# Substitutions in a minibinder against phosphopantetheine adenylyltransferase

The target is phosphopantetheine adenylyltransferase.

Target sequence: MTTALYPGSFDPVTYGHLDVIGRAAGVFERVVVALLANPRKAPLLDAGERLATLREAIDETLGEAARGIEVATFEGLTVEAARRCGAHFIVRGLRAVSDFESEMQIAHTNRKLAPEVDTIFFMTALEHAYLSSTLVKEIAAFGGDVRGMVPPAVMRRLGPRAPVG

Starting minibinder sequence: MSKEEIAEVFLRKLRAILEIFRRRGITKKNLKGYKITDDGLIMAFESEDLRVIIVISMPKGRKLSEEVKEEIREIIKERR

All structures and binding outcomes described here are computational predictions, not measurements.

## Round 1: A16E

A16, in the binder's first helix, rests against target V97. The predicted consequence of A16E for complex formation is a gain, and the variant becomes the parent sequence.

The glutamate only grazes V97, and binder K13 loses its own contact with that valine. No new salt bridge appears, so the contacts do not explain the improvement.

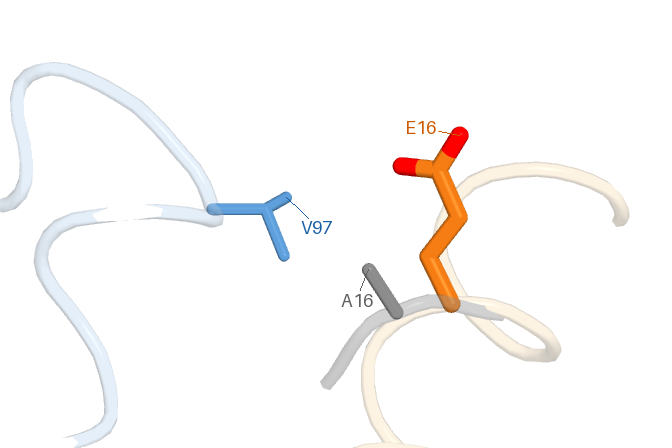
A16E beside target V97, with the old side chain in gray, the new one in orange and the target in blue. Dashes in these pictures mark polar contacts in a single prediction; the discussion ignores those that don't recur across predictions.

## Round 2: F10L, R51K and S57V

Binder F10 touches target A125. In the binder's third strand, R51 lies against target R111, forms a salt bridge with D118 and pairs its backbone with T119, while S57 hydrogen-bonds to target R23. The modeled complex suggests that these substitutions greatly loosen binding, so the parent sequence stays.

L10 still reaches A125, and K51 keeps the salt bridge but loses the backbone bond. V57 retains its backbone pairing with target M123 and A125 and leans on R23 and T124, but has no hydroxyl to offer the arginine. The missing hydrogen bonds may contribute, though no single substitution can be blamed.

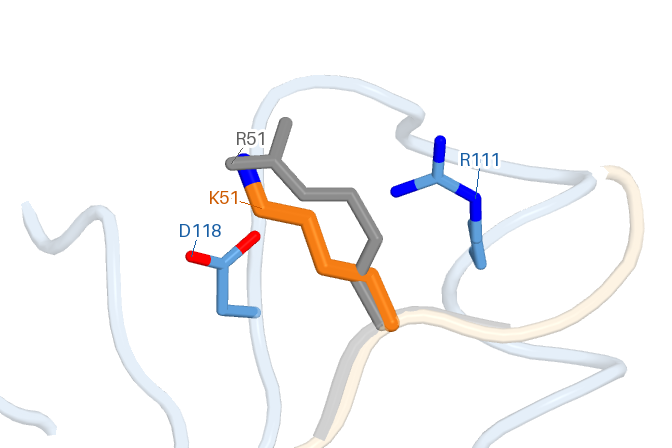
R51K with target R111 and D118.

## Round 3: M58R, R62D and R80N

These are all binder loop positions: M58 contacts target L126, R62 brushes target D19 and R23, and R80 lies against target H88. Versus the parent sequence, the variant is predicted to bind worse, and it is dropped.

R58 gives up L126 and makes a backbone hydrogen bond to target R23, which D62 hardly reaches. N80 hydrogen-bonds to H88. The new polar contacts apparently fail to offset what is lost, perhaps including the methionine's nonpolar packing.

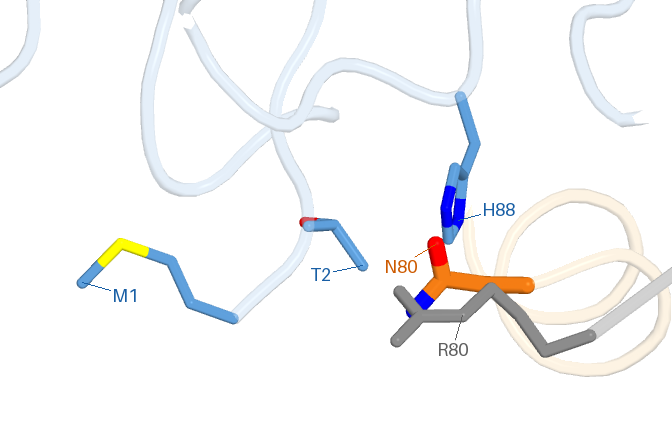
R80N with target M1, T2 and H88.

## Round 4: R24K, E48D and I72F

Binder R24 touches target M104 and hydrogen-bonds to Q105, E48 skims target R111, and I72, in the second helix, sits on target V27. Against the parent sequence, this variant loses heavily on predicted affinity and is set aside.

The binder shifts on the target. K24 now meets target E101, while D48 and F72 have no stable partner. The backbone bond from binder R51 to target T119 goes too, along with contacts from binder L64 and K69. A bulky ring at position 72 could displace the second helix, but the effects cannot be separated.

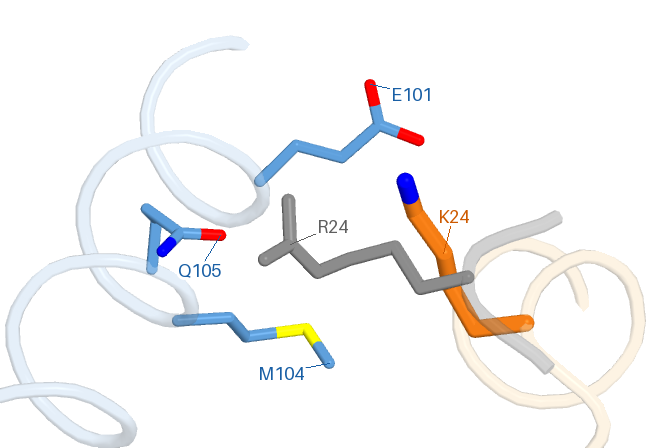
R24K with target E101, M104 and Q105.

## Round 5: P59V and I72K

Binder P59 rests on target L126, and I72 on target V27. With valine and lysine in their places, the variant is predicted to perform far worse than the parent sequence, which is retained.

The binder cannot be placed reliably, so there are no new contacts to read. Removing the proline might loosen its loop, and a charge at position 72 might disturb nonpolar packing.

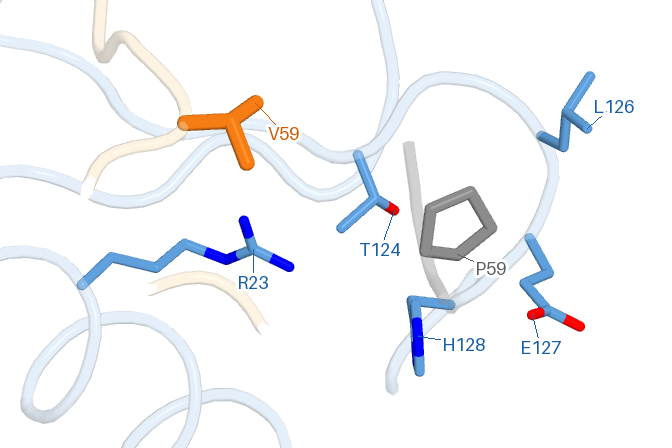
P59V overlaid on the parent's pose, with target R23, T124, L126, E127 and H128.

## Round 6: I54V and S57T

In the binder's third strand, I54 contacts target F100 and F121, and S57 bonds to target R23 and, through its backbone, to M123 and A125. The pair makes essentially no difference to predicted complex formation, and the parent sequence stays.

V54 keeps F121 but falls short of F100. T57 preserves the bond to R23, although its backbone pairing is no longer seen. Both substitutions conserve the side chain's character, branched and nonpolar at 54 and hydroxyl-bearing at 57, which probably explains the tolerance.

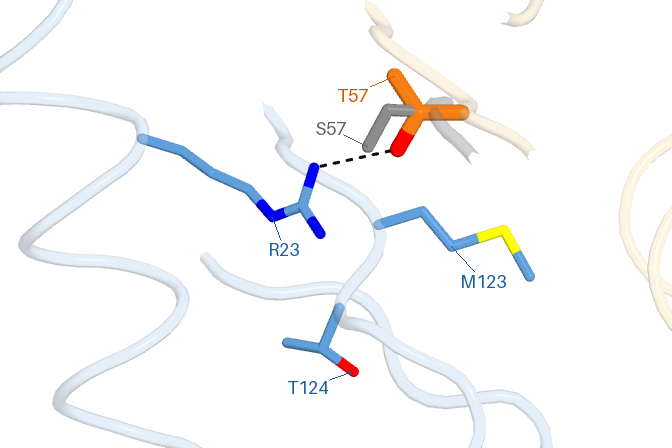
S57T with target R23, M123 and T124.

## Round 7: R51I, R62G and I72L

Binder R51 makes the salt bridge to target D118, R62 lightly touches target D19 and R23, and I72 meets target V27. The modeling suggests that this combination loosens binding severely, and it is not kept.

No dependable binding geometry emerges. Isoleucine cannot pair with an aspartate's charge, glycine adds loop flexibility, and leucine changes the shape at position 72. Any of these could matter.

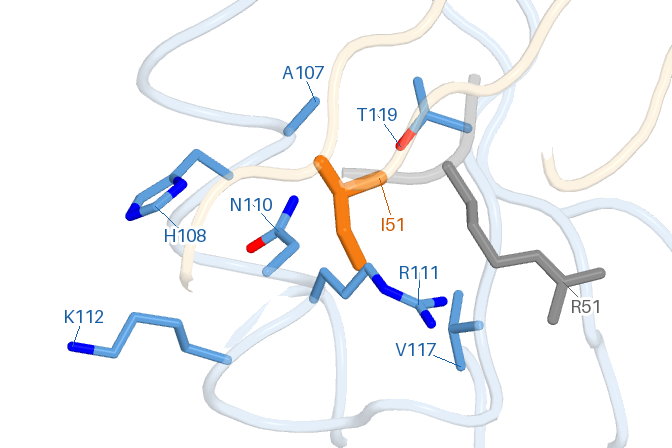
R51I overlaid on the parent's pose, with target residues including H108, R111 and T119.

## Round 8: F10N and F21R

Two rings in the binder's first helix become polar side chains: F10, which touches target A125, and F21, which lies against target F100 and M104. Versus the parent sequence, the variant is expected to bind far worse, and it is discarded.

The complex is too uncertain to interpret in detail. Burying an arginine against phenylalanine and methionine is likely to be costly, although asparagine at position 10 could also weaken the helix or its packing.

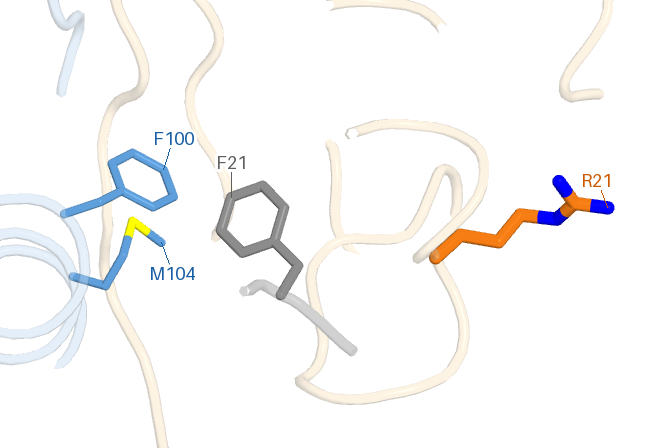
F21R with target F100 and M104.

## Round 9: L64R

L64, in a binder loop, lies against target R23. The L64R variant loses to the parent sequence on computed affinity and is not carried forward.

R64 makes no lasting contact with the target. A leucine can nestle along an arginine's aliphatic stem, whereas a second arginine brings a like charge, which may be why it stays away.

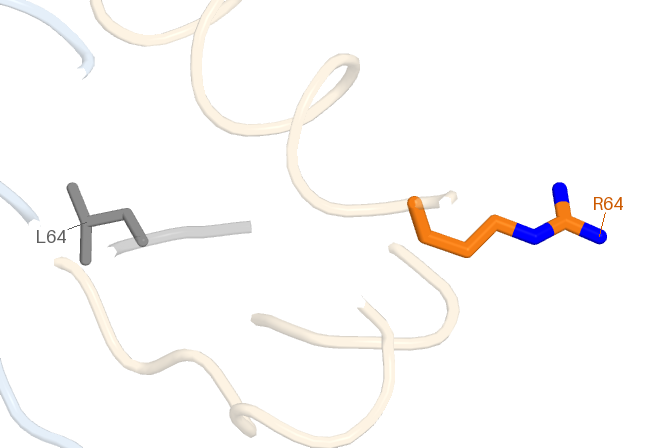
L64R with the old binder overlaid on the new pose and no target residue close enough to draw.

## Round 10: I56M

I56, in the binder's third strand, contacts target M123 and A125. Against the target, I56M is predicted to perform worse than the parent sequence, which stays.

The methionine only skims M123. Binder E16 and I17 pick up contacts with target V97 and M123, respectively, without making up the difference. A β-branched isoleucine probably supports the strand and fills this spot better than a flexible methionine does.

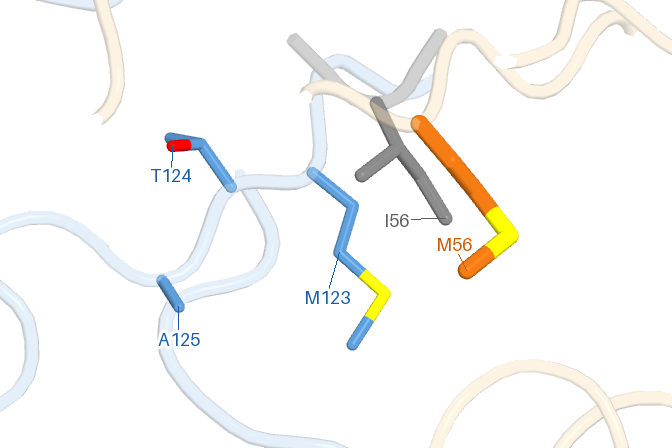
I56M with target M123, T124 and A125.

## Round 11: F21V, M58D and R80N

Binder F21 covers target F100 and M104, M58 touches target L126, and R80 touches target H88. The predicted consequence for complex formation is a large loss, so the parent sequence is unchanged.

There is no trustworthy placement to inspect. Valine may be too short at position 21 and is a poor helix former, while aspartate is an unpromising neighbor for L126. R80N has now appeared in two unfavorable combinations, but never by itself.

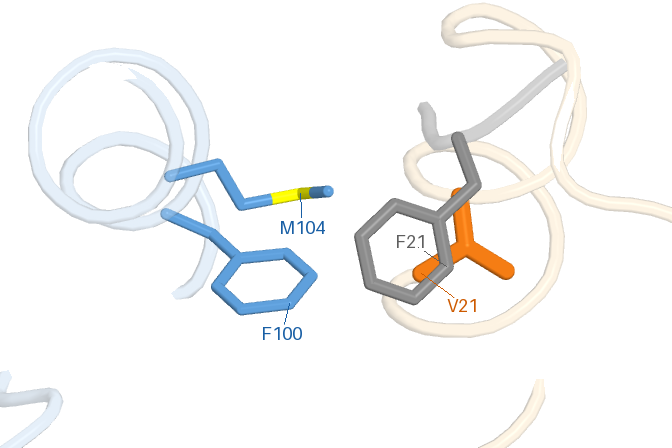
F21V with target F100 and M104.

## Round 12: I54Y

Binder I54 sits against two target rings, F100 and F121. The modeling suggests that I54Y greatly loosens binding relative to the parent sequence, and isoleucine stays.

The variant has no well-defined position on the target. Since the smaller valine is tolerated in round 6, the likely problem is that tyrosine's ring and hydroxyl do not fit this nonpolar space.

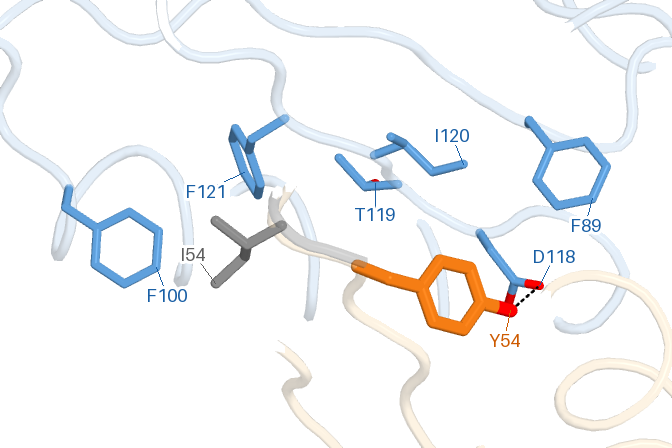
I54Y with target residues including F100, I120 and F121.

## Round 13: F21L and K69N

Binder F21 contacts target F100 and M104, while K69, in the second helix, lies against target G26 and V27. Versus the parent sequence, the variant is predicted to bind far better, and both substitutions are carried forward.

L21 keeps both partners, and N69 has no persistent one. Binder K13 and E16 now touch target V97, and K13 gains a hydrogen bond to the target's T124 backbone. Meanwhile, binder L64 and I72 lose their target contacts, and R51 loses its backbone bond to target T119.

Leucine, nonpolar and comfortable in a helix, may let the first helix seat better, though N69 could share the credit. Because the gain comes despite I72 leaving target V27, that contact alone is unlikely to explain the earlier losses involving position 72.

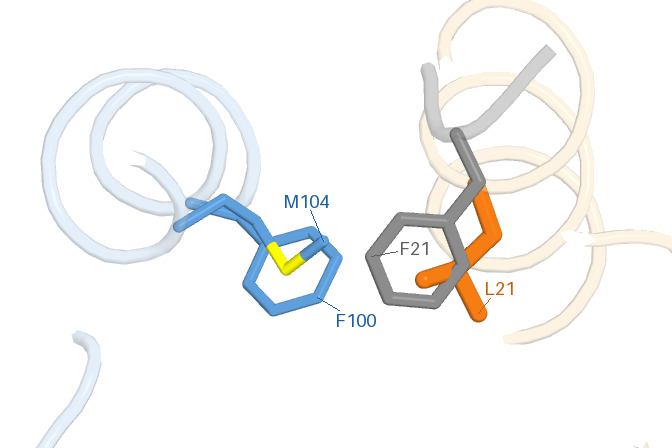
F21L with target F100 and M104.

## Round 14: R24K, V52I and R79Y

Binder R24 now touches target M104, V52 rests on target F121, and R79 has no regular partner. Against the parent sequence, this variant wins on predicted affinity and replaces it.

K24 reaches both E101 and M104 on the target, I52 stays on F121, and Y79 remains unengaged. The lysine may benefit from the nearby glutamate, and the isoleucine may fill its space more fully. Neither is tested alone, and R24K is also part of the large loss in round 4, so the gain belongs to the combination.

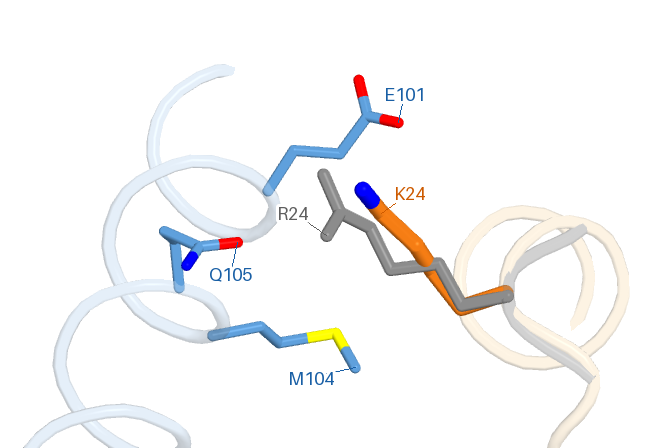
R24K with target E101, M104 and Q105.

## Round 15: V9I, K13N and K24R

Binder V9 contacts target A125, L126 and E127. K13 lies across target V97 and M123 and hydrogen-bonds to the backbone of T124 and L126, while K24 touches target E101 and M104. The variant is expected to perform far worse than the parent sequence and is dropped.

I9 just brushes L126, N13 keeps its packing but loses both hydrogen bonds, and R24 retains only M104. The salt bridge from binder R12 to target E127 also disappears, as does F10's contact with target A125. Despite some new packing elsewhere, the first helix seems to lose its hold on this target loop.

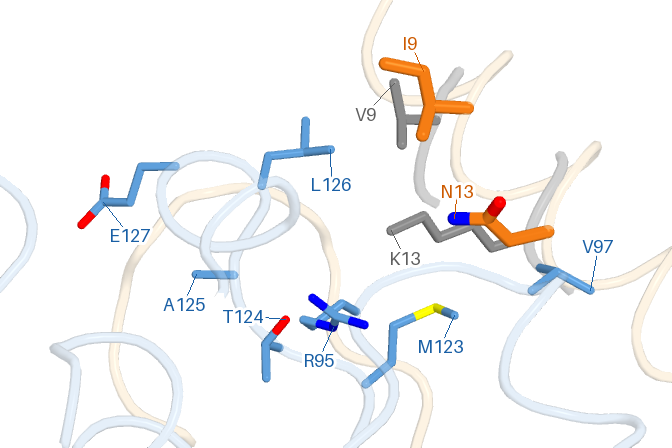
K13N and V9I with target R95, V97 and M123 through E127.

## Round 16: F10I and I53V

Binder F10 rests on target A125, and I53 contacts target F89 and I120 while pairing its backbone with T119 and F121. For complex formation, the computed result is a loss, and the parent sequence stays.

V53 keeps the backbone pairing and I120 but no longer reaches F89, and I10 makes only glancing contact with A125. Binder I52 gains target F100. Both new side chains are smaller, so thinner packing at either site is a plausible cause.

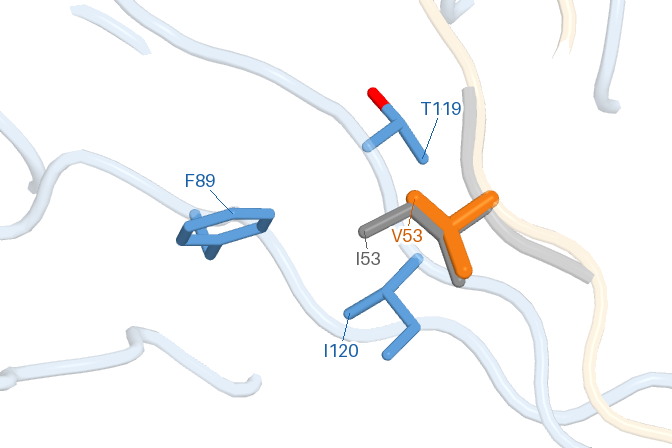
I53V with target F89, T119 and I120.

## Round 17: I17F, K24F and I52L

Binder I17 touches target F100 and M123, K24 touches target E101 and M104, and I52 sits on target F121. The modeled complex suggests much looser binding than for the parent sequence, so none of these is kept.

F17 retains F100 but trades M123 for target L94, F24 keeps the same neighbors without a positive charge, and L52 moves from F121 to M104. Among other rearrangements, binder I20 loses target E101 and L21 loses M104. The added bulk probably disrupts an already close fit.

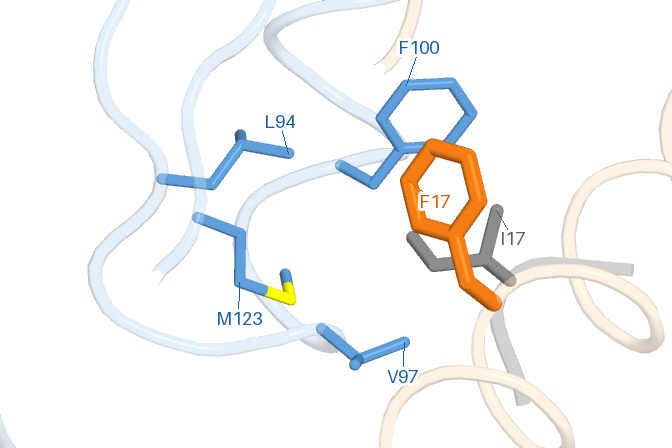
I17F with target L94, V97, F100 and M123.

## Round 18: K13N

Here K13N is made alone, replacing the binder lysine that crosses target V97 and M123 and bonds to the T124 and L126 backbone. Versus the parent sequence, it is predicted to bind far worse, and lysine stays.

As in round 15, N13 keeps the packing but loses both hydrogen bonds, and the salt bridge between binder R12 and target E127 breaks. New contacts from binder L64 and N69 do not compensate. Asparagine is probably too short to reach the target backbone, and this substitution could by itself account for the loss in round 15.

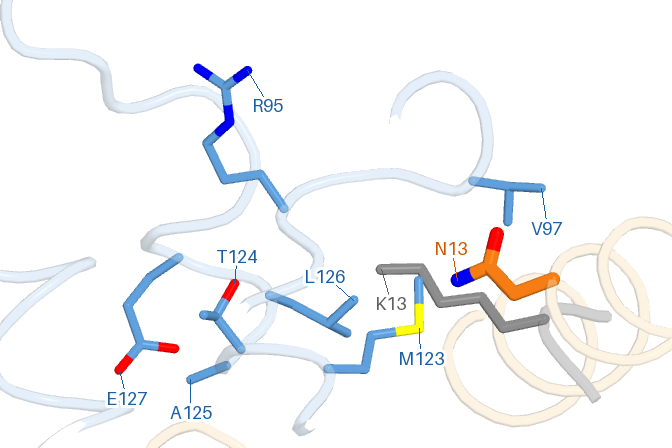
K13N with target R95, V97 and M123 through E127.

## The resulting design and what the target favors

The best design is the round 14 variant, which carries A16E, F21L, R24K, V52I, K69N and R79Y. It is predicted to bind far better than the start, with a confidently modeled interface.

Final sequence: MSKEEIAEVFLRKLREILEILRRKGITKKNLKGYKITDDGLIMAFESEDLRIIIVISMPKGRKLSEEVNEEIREIIKEYR

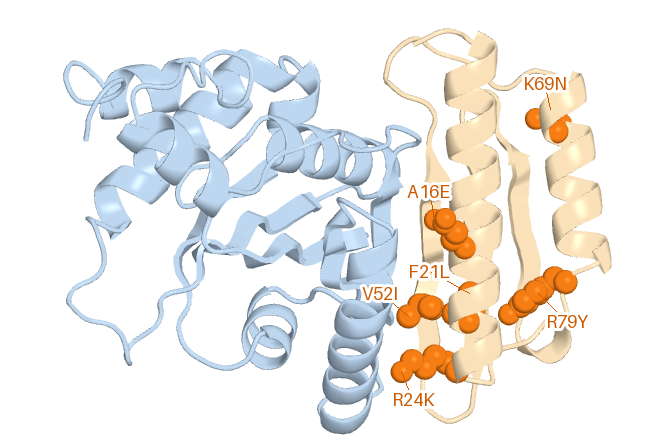
The whole final complex, with the target in pale blue, the binder in pale orange and side chains that differ from the start as orange spheres.

The predictions favor a binder that combines a paired strand with a closely fitted helix. Binder positions 51, 53, 55 and 57 make backbone hydrogen bonds along target T119 to A125. Positions 52 through 56 suit β-branched nonpolar residues, with isoleucine preferred over methionine at 56. At the ends of the strand, the favored designs keep an arginine at 51 for target D118 and a small hydroxyl side chain at 57 for target R23, although neither position is tested alone.

On the helix, the predictions favor medium-sized aliphatic residues at binder positions 17, 20 and 21, around target F100 and M104. Positive side chains border this patch, with binder R23 and K24 beside target E101, and binder R12 beside target E127. The clearest preference is for lysine at 13, long enough to cross target V97 and M123 and still bond to the backbone beyond.

The predictions argue most directly against asparagine at binder position 13, tyrosine at 54, methionine at 56 and arginine at 64. Combined substitutions also suggest caution with a charged or undersized residue at 21, extra rings at 17 and 24, and replacement of binder F10 or I72. At this site, nonpolar side chains appear to help when their shape fits, and extra bulk is no substitute for that fit.